Antibody recognition of a PepSY domain-containing protein

The surface covered by this antibody Fv lay mostly on the strands of a PepSY domain-containing protein from Nitrospirales. It was rich in acidic side chains, mixed with lysines and a few hydrophobic residues, and included a short loop bearing a histidine. All structures and outcomes described here were computed, and none was measured.

Target sequence: MKNLIIVCLTFVGFTWGVSPAWALFGEDKAELLKETKITLVEAVEKALNNVQGKAVGAELEKEHGDTVFEIKIIDEAGTTREIYVDAHSGNVLKVEKD

Starting antibody: VH: QVQLVQSGAEVKKPGASVKVSCKASGYTLTEYDMNWVRQAPRQGLEWMGMIKRGDGKPRYAQKFKDRVTMTRDTSTSTVYMELSSLRSEDTAVYYCARGSESFENGNAFAYWGQGTLVTVSS VL: DIVMTQTPLSLSVTPGQPASISCRSSESLLDFNGKNELYWYLHKPGQPPQLLIYLASNRASGVPDRFSGSGSGTDFTLKISRVEAEDVGVYYCMQNLDRRATFGGGTKVEIK

Here is the predicted structure of the unmutated complex.
Amino acid sequence: MKNLIIVCLTFVGFTWGVSPAWALFGEDKAELLKETKITLVEAVEKALNNVQGKAVGAELEKEHGDTVFEIKIIDEAGTTREIYVDAHSGNVLKVEKD
Amino acid sequence: QVQLVQSGAEVKKPGASVKVSCKASGYTLTEYDMNWVRQAPRQGLEWMGMIKRGDGKPRYAQKFKDRVTMTRDTSTSTVYMELSSLRSEDTAVYYCARGSESFENGNAFAYWGQGTLVTVSS
Amino acid sequence: DIVMTQTPLSLSVTPGQPASISCRSSESLLDFNGKNELYWYLHKPGQPPQLLIYLASNRASGVPDRFSGSGSGTDFTLKISRVEAEDVGVYYCMQNLDRRATFGGGTKVEIK
Repeated sequence: MKNLIIVCLTFVGFTWGVSPAWALFGEDKAELLKETKITLVEAVEKALNNVQGKAVGAELEKEHGDTVFEIKIIDEAGTTREIYVDAHSGNVLKVEKD
Repeated sequence: QVQLVQSGAEVKKPGASVKVSCKASGYTLTEYDMNWVRQAPRQGLEWMGMIKRGDGKPRYAQKFKDRVTMTRDTSTSTVYMELSSLRSEDTAVYYCARGSESFENGNAFAYWGQGTLVTVSS
Repeated sequence: DIVMTQTPLSLSVTPGQPASISCRSSESLLDFNGKNELYWYLHKPGQPPQLLIYLASNRASGVPDRFSGSGSGTDFTLKISRVEAEDVGVYYCMQNLDRRATFGGGTKVEIK
């Protein structure tokens, strides 16, 4: 899913959706985008406003029935924080320690 | 409605392994953490580890990390806990427990399987 | 690991009288969101544990209002305002601050 989607989608500017084998077992990112209103970049900015540090990962997922961006930030103490940003509203739903 | 149904009781000899299953229904397995908790006779509840929502990476209690493996099969909506090198003190009822309904409810264990008795006897 | 200490180990209560159970943690349970990651369960023989209280003070769905939780930081209390026969069992507190849960040793509640 993750590796193949990145390779396929970034190469061709006008690509019809393809359902390769890697989309069979997991979250379908294209389907999640239908419930998404903010961008990944906006979600990272919201998370960094909440937790100071350096963002080292971001992923669009479905968790607790919500479509969320999960943002990983390493703070100045070296602790990895997971920040869940609602993909529609942009609200920070929760901050957890990894 | 959420339901967790575990595999049946098992009797094992010391040194063997056991793999307990927990079949989930009424929700999407990847959306919630799944925990494993055990209770030995006349003992309290003991957390063994969990499978994280999303990426499904396991997190193990230090006591068990060298002997436990937790896995998830999303195609069958089933979580597994395998405990190896069994000893008599591993005799216990093993529970799977799902996390809370929403982010606002914190990290409670809101739904529990019925429990699986594992007996280790020589 | 965060150590959870429950007192008392057991309670023998006259029906209709109150009961109080204390739980103390070795570290503050206040999370990044300002919530105390403390949970109470009732475990009756032959049944799985039942969630009573989440985030220190919130009753789970279907739990009678005679159960209440309070406390913050390292000191927490579960109160039963009027103990009934159905409340018999072992009560556990649990912390889950960093998704590495630990339980208290349990408090057995019985009717005298």

The prefixes H: and L: mark the antibody's heavy and light chains, while unprefixed residues, such as the histidine H64, belong to the target. Numbering runs sequentially along each chain. Each candidate was made from, and compared with, the best design so far, and its mutations were carried forward only where stated.

1. The first candidate combined H:F103R with L:D31T. In CDR-H3, H:F103 had rested against E63, H64, Y84, L93 and K94, whereas L:D31 in CDR-L1 had no steady partner. Predicted binding was weaker. The arginine formed a salt bridge with D66 but kept only L93 of the old contacts, the threonine stayed unengaged, and the pose shifted. Lost aromatic packing was the likely cause, although neither mutation was tested alone.

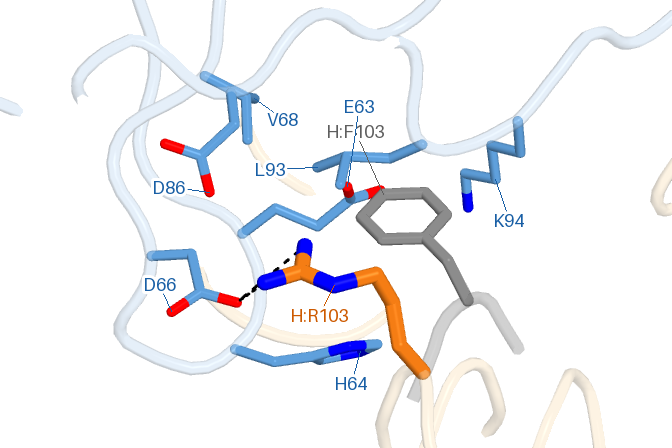
H:F103R is shown near H64, D66, L93 and K94, with the old side chain gray, the new one orange and target residues blue. Here and below, any dashes link polar atoms that lie close in one sampled model; the discussion ignores those that don't recur across predictions.

2. H:E31T was paired with H:G54D. In CDR-H1, H:E31 had lain against K62 and E63 and hydrogen-bonded to the backbones of H64 and G65, while H:G54 in CDR-H2 had grazed E61 and E63. The modelled interface deteriorated. The threonine only brushed E63 and H64, and the aspartate sat near E70 and E82. Both lost hydrogen bonds and repulsion between carboxylates may have contributed.

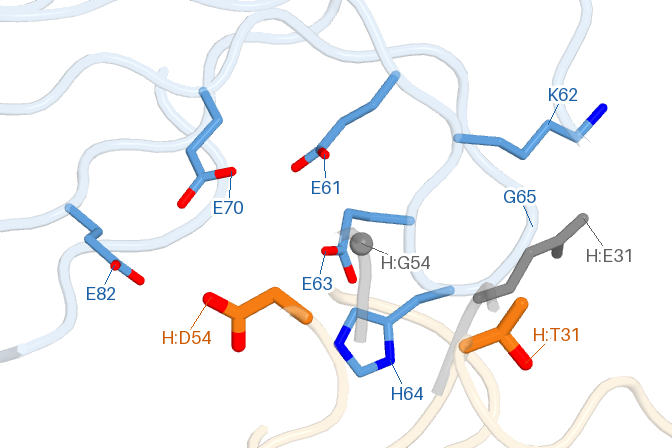
H:E31T and H:G54D are shown with E61 through G65, E70 and E82.

3. Next came L:F32Q and L:D98Y. The CDR-L1 phenylalanine had contacted V51 and V95, and the CDR-L3 aspartate had formed a salt bridge with K97. This candidate was predicted to bind worse. Glutamine retained only V95, tyrosine lay against E96 and K97, and L:N33 lost its hydrogen bond to the V95 backbone. A new salt bridge from L:D31 to K94 apparently failed to compensate.

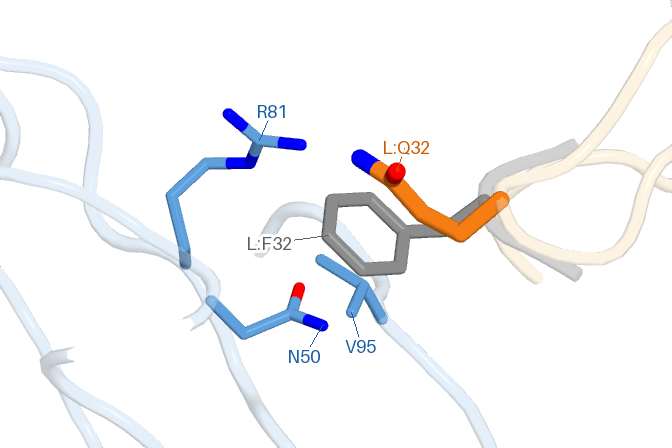
L:F32Q appears with N50, R81 and V95, the old binder laid onto the new pose.

4. H:E31S shortened the residue that had met the stretch from K62 to G65. The mutation was expected to reduce affinity. No reliable pose emerged, so the contacts could not explain the result.

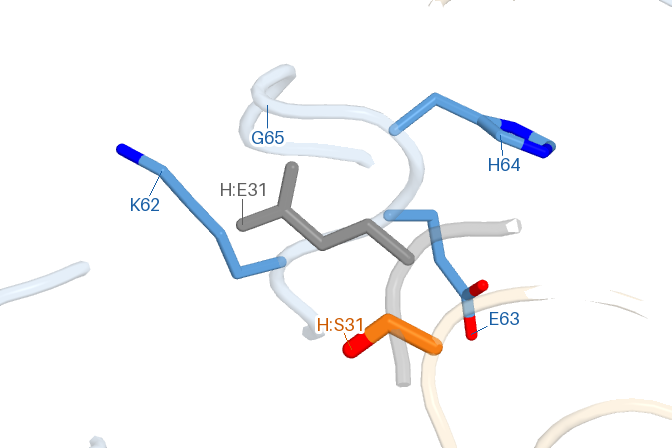
H:E31S is shown beside K62, E63, H64 and G65.

5. H:S102Y enlarged a CDR-H3 residue that had only skimmed H64. Predicted binding was far weaker. The antibody could not be placed with confidence, so crowding by the large ring remained a conjecture.

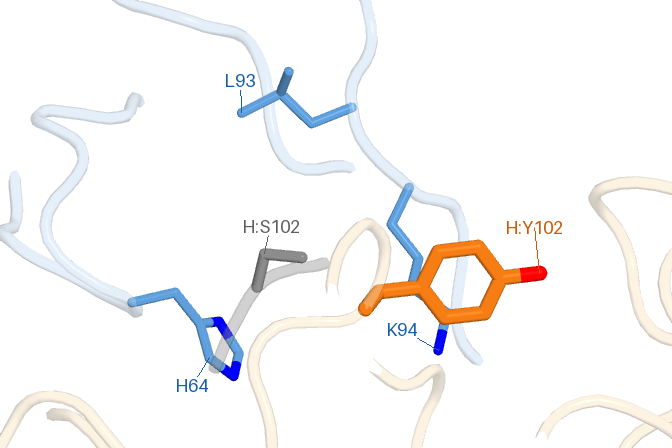
H:S102Y appears with H64, L93 and K94, the variant laid onto the earlier design's pose.

6. H:S100Y replaced another CDR-H3 serine at the fringe of H64. Predicted binding was essentially unchanged. The new residue hydrogen-bonded to H64 through its own backbone, suggesting that the ring itself added little.

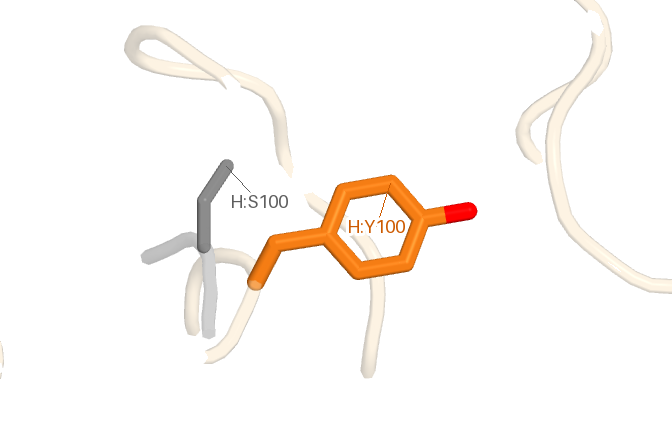
H:S100Y is shown with no target residue close enough to draw.

7. H:R53I and L:R99Y exchanged two arginines. The first, in CDR-H2, had formed salt bridges with E63 and E96, touched H64 and hydrogen-bonded to Y84; the second, in CDR-L3, had paired with E82 and E96. The candidate was predicted to bind worse. Isoleucine found no steady partner, and tyrosine merely leaned on E96. Together the mutations probably removed too much positive charge from this acidic patch.

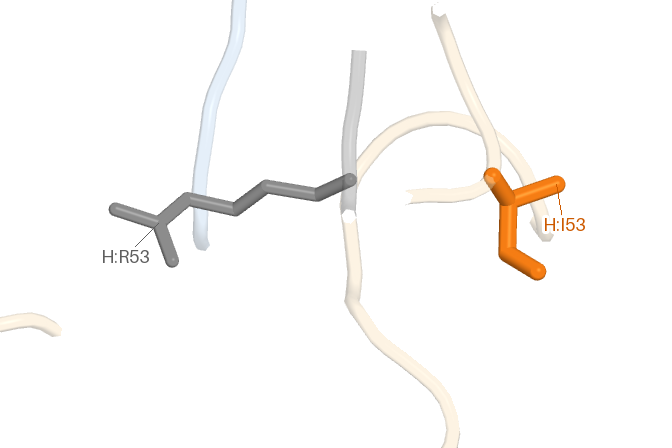
H:R53I appears with the old binder laid onto the new pose and no target residue near enough to draw.

8. H:S100M put methionine in place of the serine that had lightly touched H64. The modelled interface fared about the same. The backbones of H:M100 and H:E101 hydrogen-bonded to H64, but as with tyrosine, the side chain seemed to matter little.

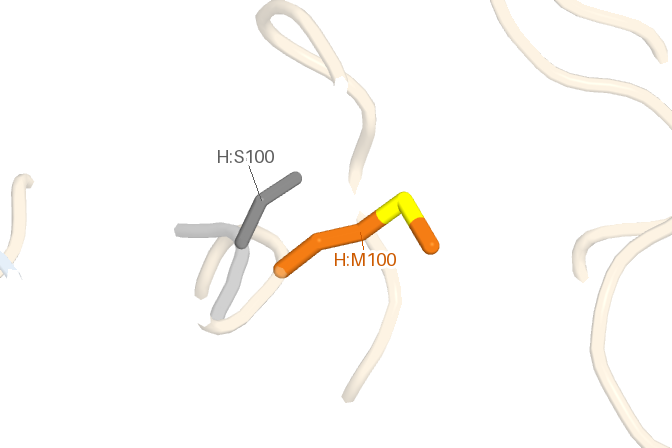
H:S100M is shown with no target residue within drawing distance.

9. H:G54K accompanied L:F32Q. The glycine had grazed E61 and E63, and the phenylalanine had covered V51 and V95. Expected affinity hardly moved. Lysine formed salt bridges with E61, E63 and E70 and a hydrogen bond to Y84, while glutamine kept both valine contacts. However, H:E31 lost its packing and its backbone bond to H64, so gains and losses may have cancelled.

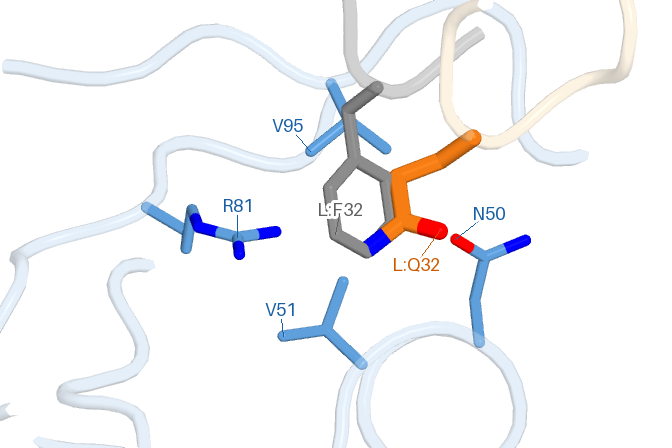
L:F32Q is shown with N50, V51, R81 and V95.

10. H:E31D trimmed one methylene from the glutamate lying along K62 to G65. Predicted binding weakened. Aspartate made only glancing contact with K62, E63 and H64, without the hydrogen bonds. Since charge was conserved, reach appeared to matter, consistent with the serine and threonine candidates.

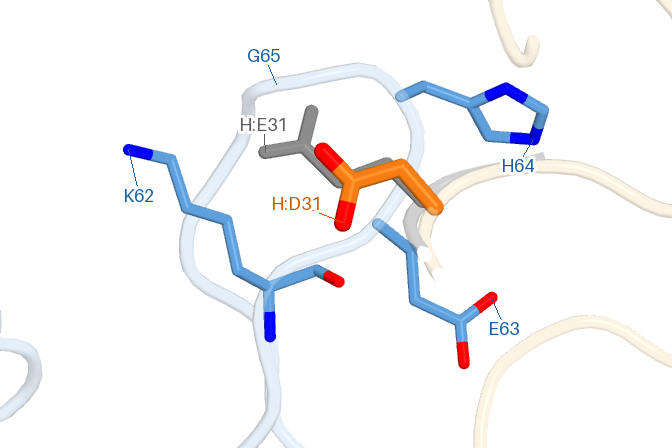
H:E31D is shown beside K62, E63, H64 and G65.

11. H:R59Y replaced a CDR-H2 arginine that had formed a salt bridge with the target's terminal D98. The candidate was predicted to bind better and became the best design so far. Tyrosine hydrogen-bonded to D98, H:K57 gained a salt bridge there, H:K52 switched from D98 to E70, and H:F103 reached V68. The benefit plausibly came from distributing the positive side chains better among the target's acids.

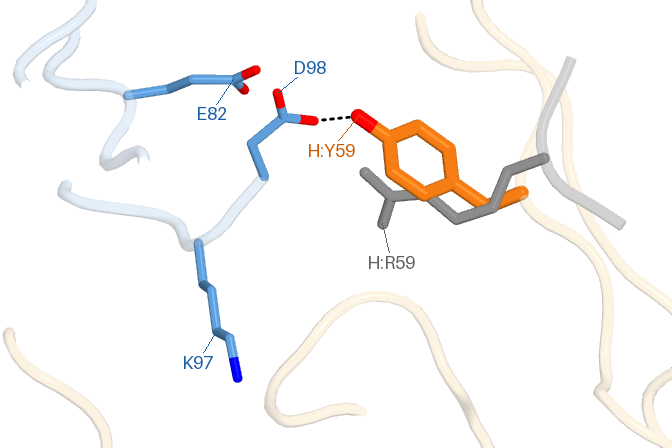
H:R59Y is shown with the target's E82, K97 and D98.

12. On this background, H:E31D was combined with H:G99T. The glutamate had still held K62 to G65, while the CDR-H3 glycine had no steady contact. The modelled interface deteriorated. Both new residues met the target only marginally, H:D33 approached the like-charged E96, and L:N33 lost its bond to V95. The shorter acid was a plausible cause, though threonine's share was unresolved.

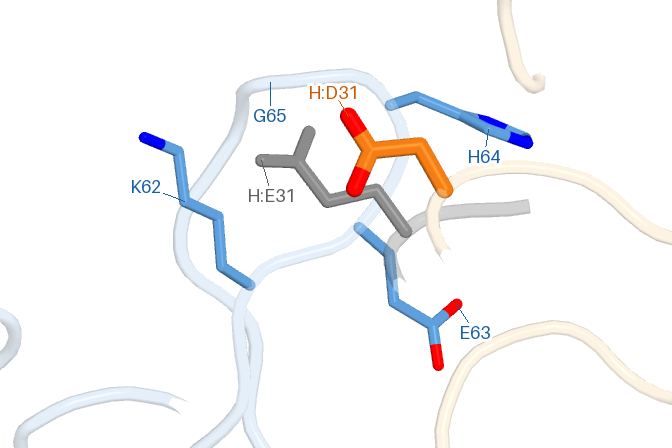
H:E31D appears with K62 through G65.

13. H:R53K and H:Y59S altered the arginine engaging E63, H64, Y84 and E96 and the tyrosine bonded to the target's D98. The pair was expected to reduce affinity greatly. Lysine kept the E96 salt bridge but lost the E63 bridge and the Y84 hydrogen bond. Serine made no steady contact, and H:K52 returned from E70 to D98. Conserving charge was apparently insufficient to preserve this network.

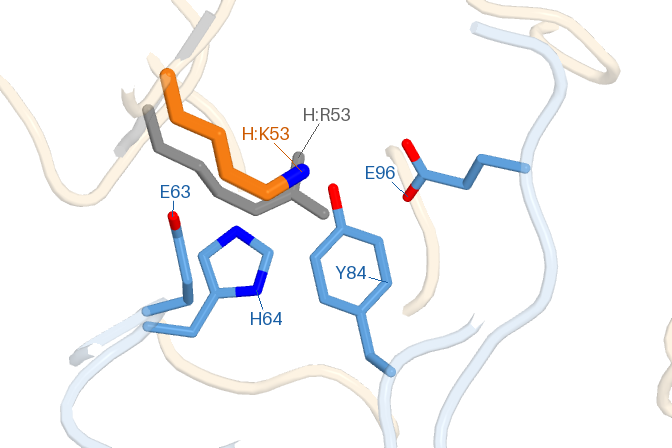
H:R53K is shown among E63, H64, Y84 and E96.

14. H:D55S was introduced with L:E37D. The CDR-H2 aspartate had brushed K72, and the CDR-L1 glutamate had formed a salt bridge with K94. Predicted binding was stronger, and both mutations were carried forward. Neither new residue contacted the target steadily, although H:K52 gained a hydrogen bond to Y84. Removing a negative charge near an acidic surface may have helped, but the contacts gave no clear explanation.

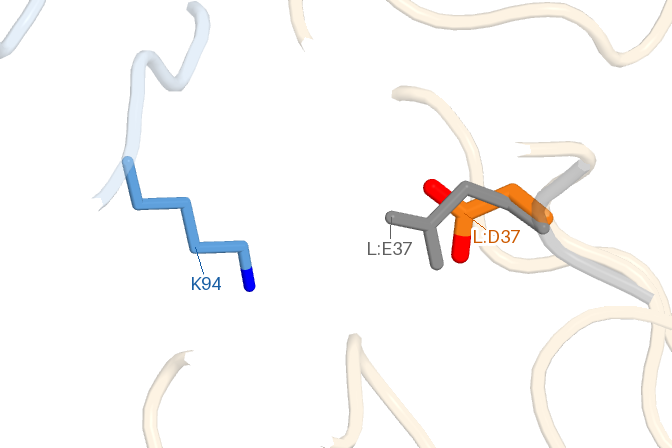
L:E37D is shown with K94.

15. H:N107D placed a charge on a CDR-H3 residue that had hydrogen-bonded to K94. The candidate was predicted to bind about as well. Aspartate formed a salt bridge with K94 but also lay near E96, so repulsion probably offset attraction.

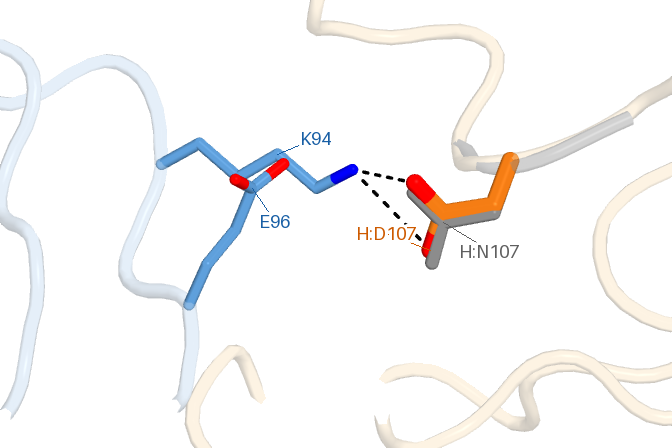
H:N107D is shown with K94 and E96.

16. H:E31D was tried alone on the updated design, where the glutamate had kept its contacts from K62 to G65. Predicted binding was much weaker. Aspartate scarcely reached K62 and H64, H:R53 lost its packing against H64, and like charges drew together, including H:D33 and E96. Shortening this side chain seemed to disturb the wider interface.

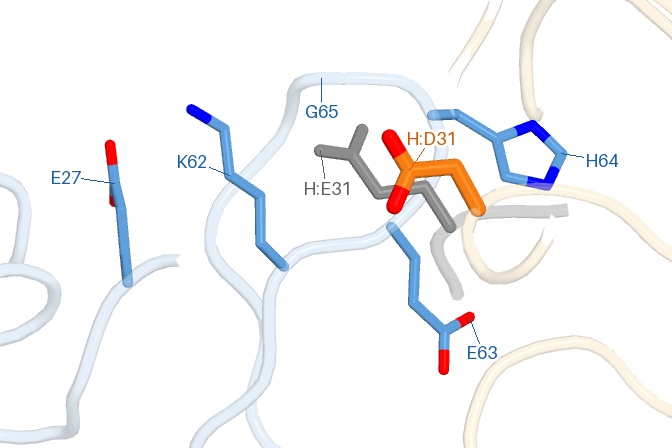
H:E31D appears with E27 and K62 through G65.

17. H:Y59R restored arginine where tyrosine had hydrogen-bonded to the target's D98. The reversion was expected to reduce affinity. The salt bridge to D98 returned, but H:K52 left E70 and Y84 for that same aspartate and came near K72. This supported the inference that tyrosine helped through the arrangement of its neighbours.

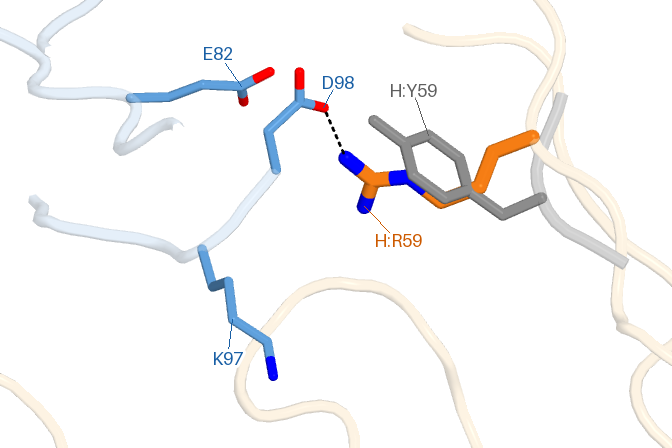
H:Y59R is shown with the target's E82, K97 and D98.

The best design overall was candidate 14, carrying H:D55S, H:R59Y and L:E37D. It was predicted to bind far better than the starting antibody, with moderate confidence in its modelled interface.

Final antibody: VH: QVQLVQSGAEVKKPGASVKVSCKASGYTLTEYDMNWVRQAPRQGLEWMGMIKRGSGKPYYAQKFKDRVTMTRDTSTSTVYMELSSLRSEDTAVYYCARGSESFENGNAFAYWGQGTLVTVSS VL: DIVMTQTPLSLSVTPGQPASISCRSSESLLDFNGKNDLYWYLHKPGQPPQLLIYLASNRASGVPDRFSGSGSGTDFTLKISRVEAEDVGVYYCMQNLDRRATFGGGTKVEIK

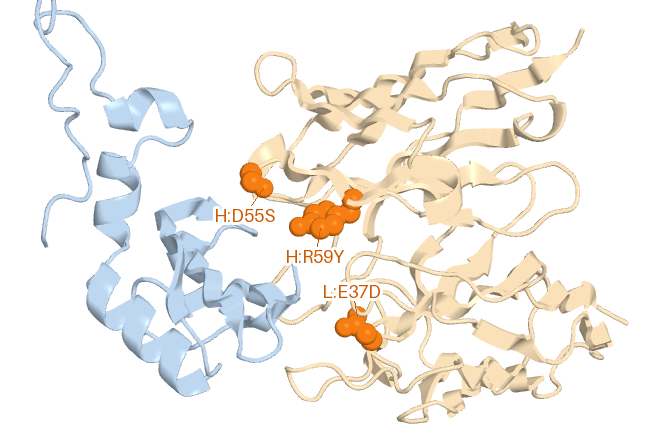
The whole final complex is shown with the target pale blue, the binder pale orange and side chains that differ from the start as orange spheres.

For this target, the predictions favored well-placed positive side chains: H:R53 against E63 and E96, H:K52 against E70 and E82, H:K57 against D98, and L:R99 against E82, E96 and D98. They also favored the full length of glutamate at H:E31 beside the H64 loop, and a neutral hydrogen-bonding tyrosine at H:Y59. Aromatic packing came from H:F103, around V68, Y84 and L93, while L:N33 held the V95 backbone. H:S55 and L:D37 were supported only as a pair, and H:S100 tolerated larger residues. The predictions argued against shortening H:E31 or putting tyrosine at H:S102. Paired mutations suggested, less directly, avoiding an acid at H:G54 and the replacement of H:R53, H:F103 or L:R99. An added salt bridge was not enough to strengthen predicted binding when it came with nearby repulsion or lost contacts elsewhere.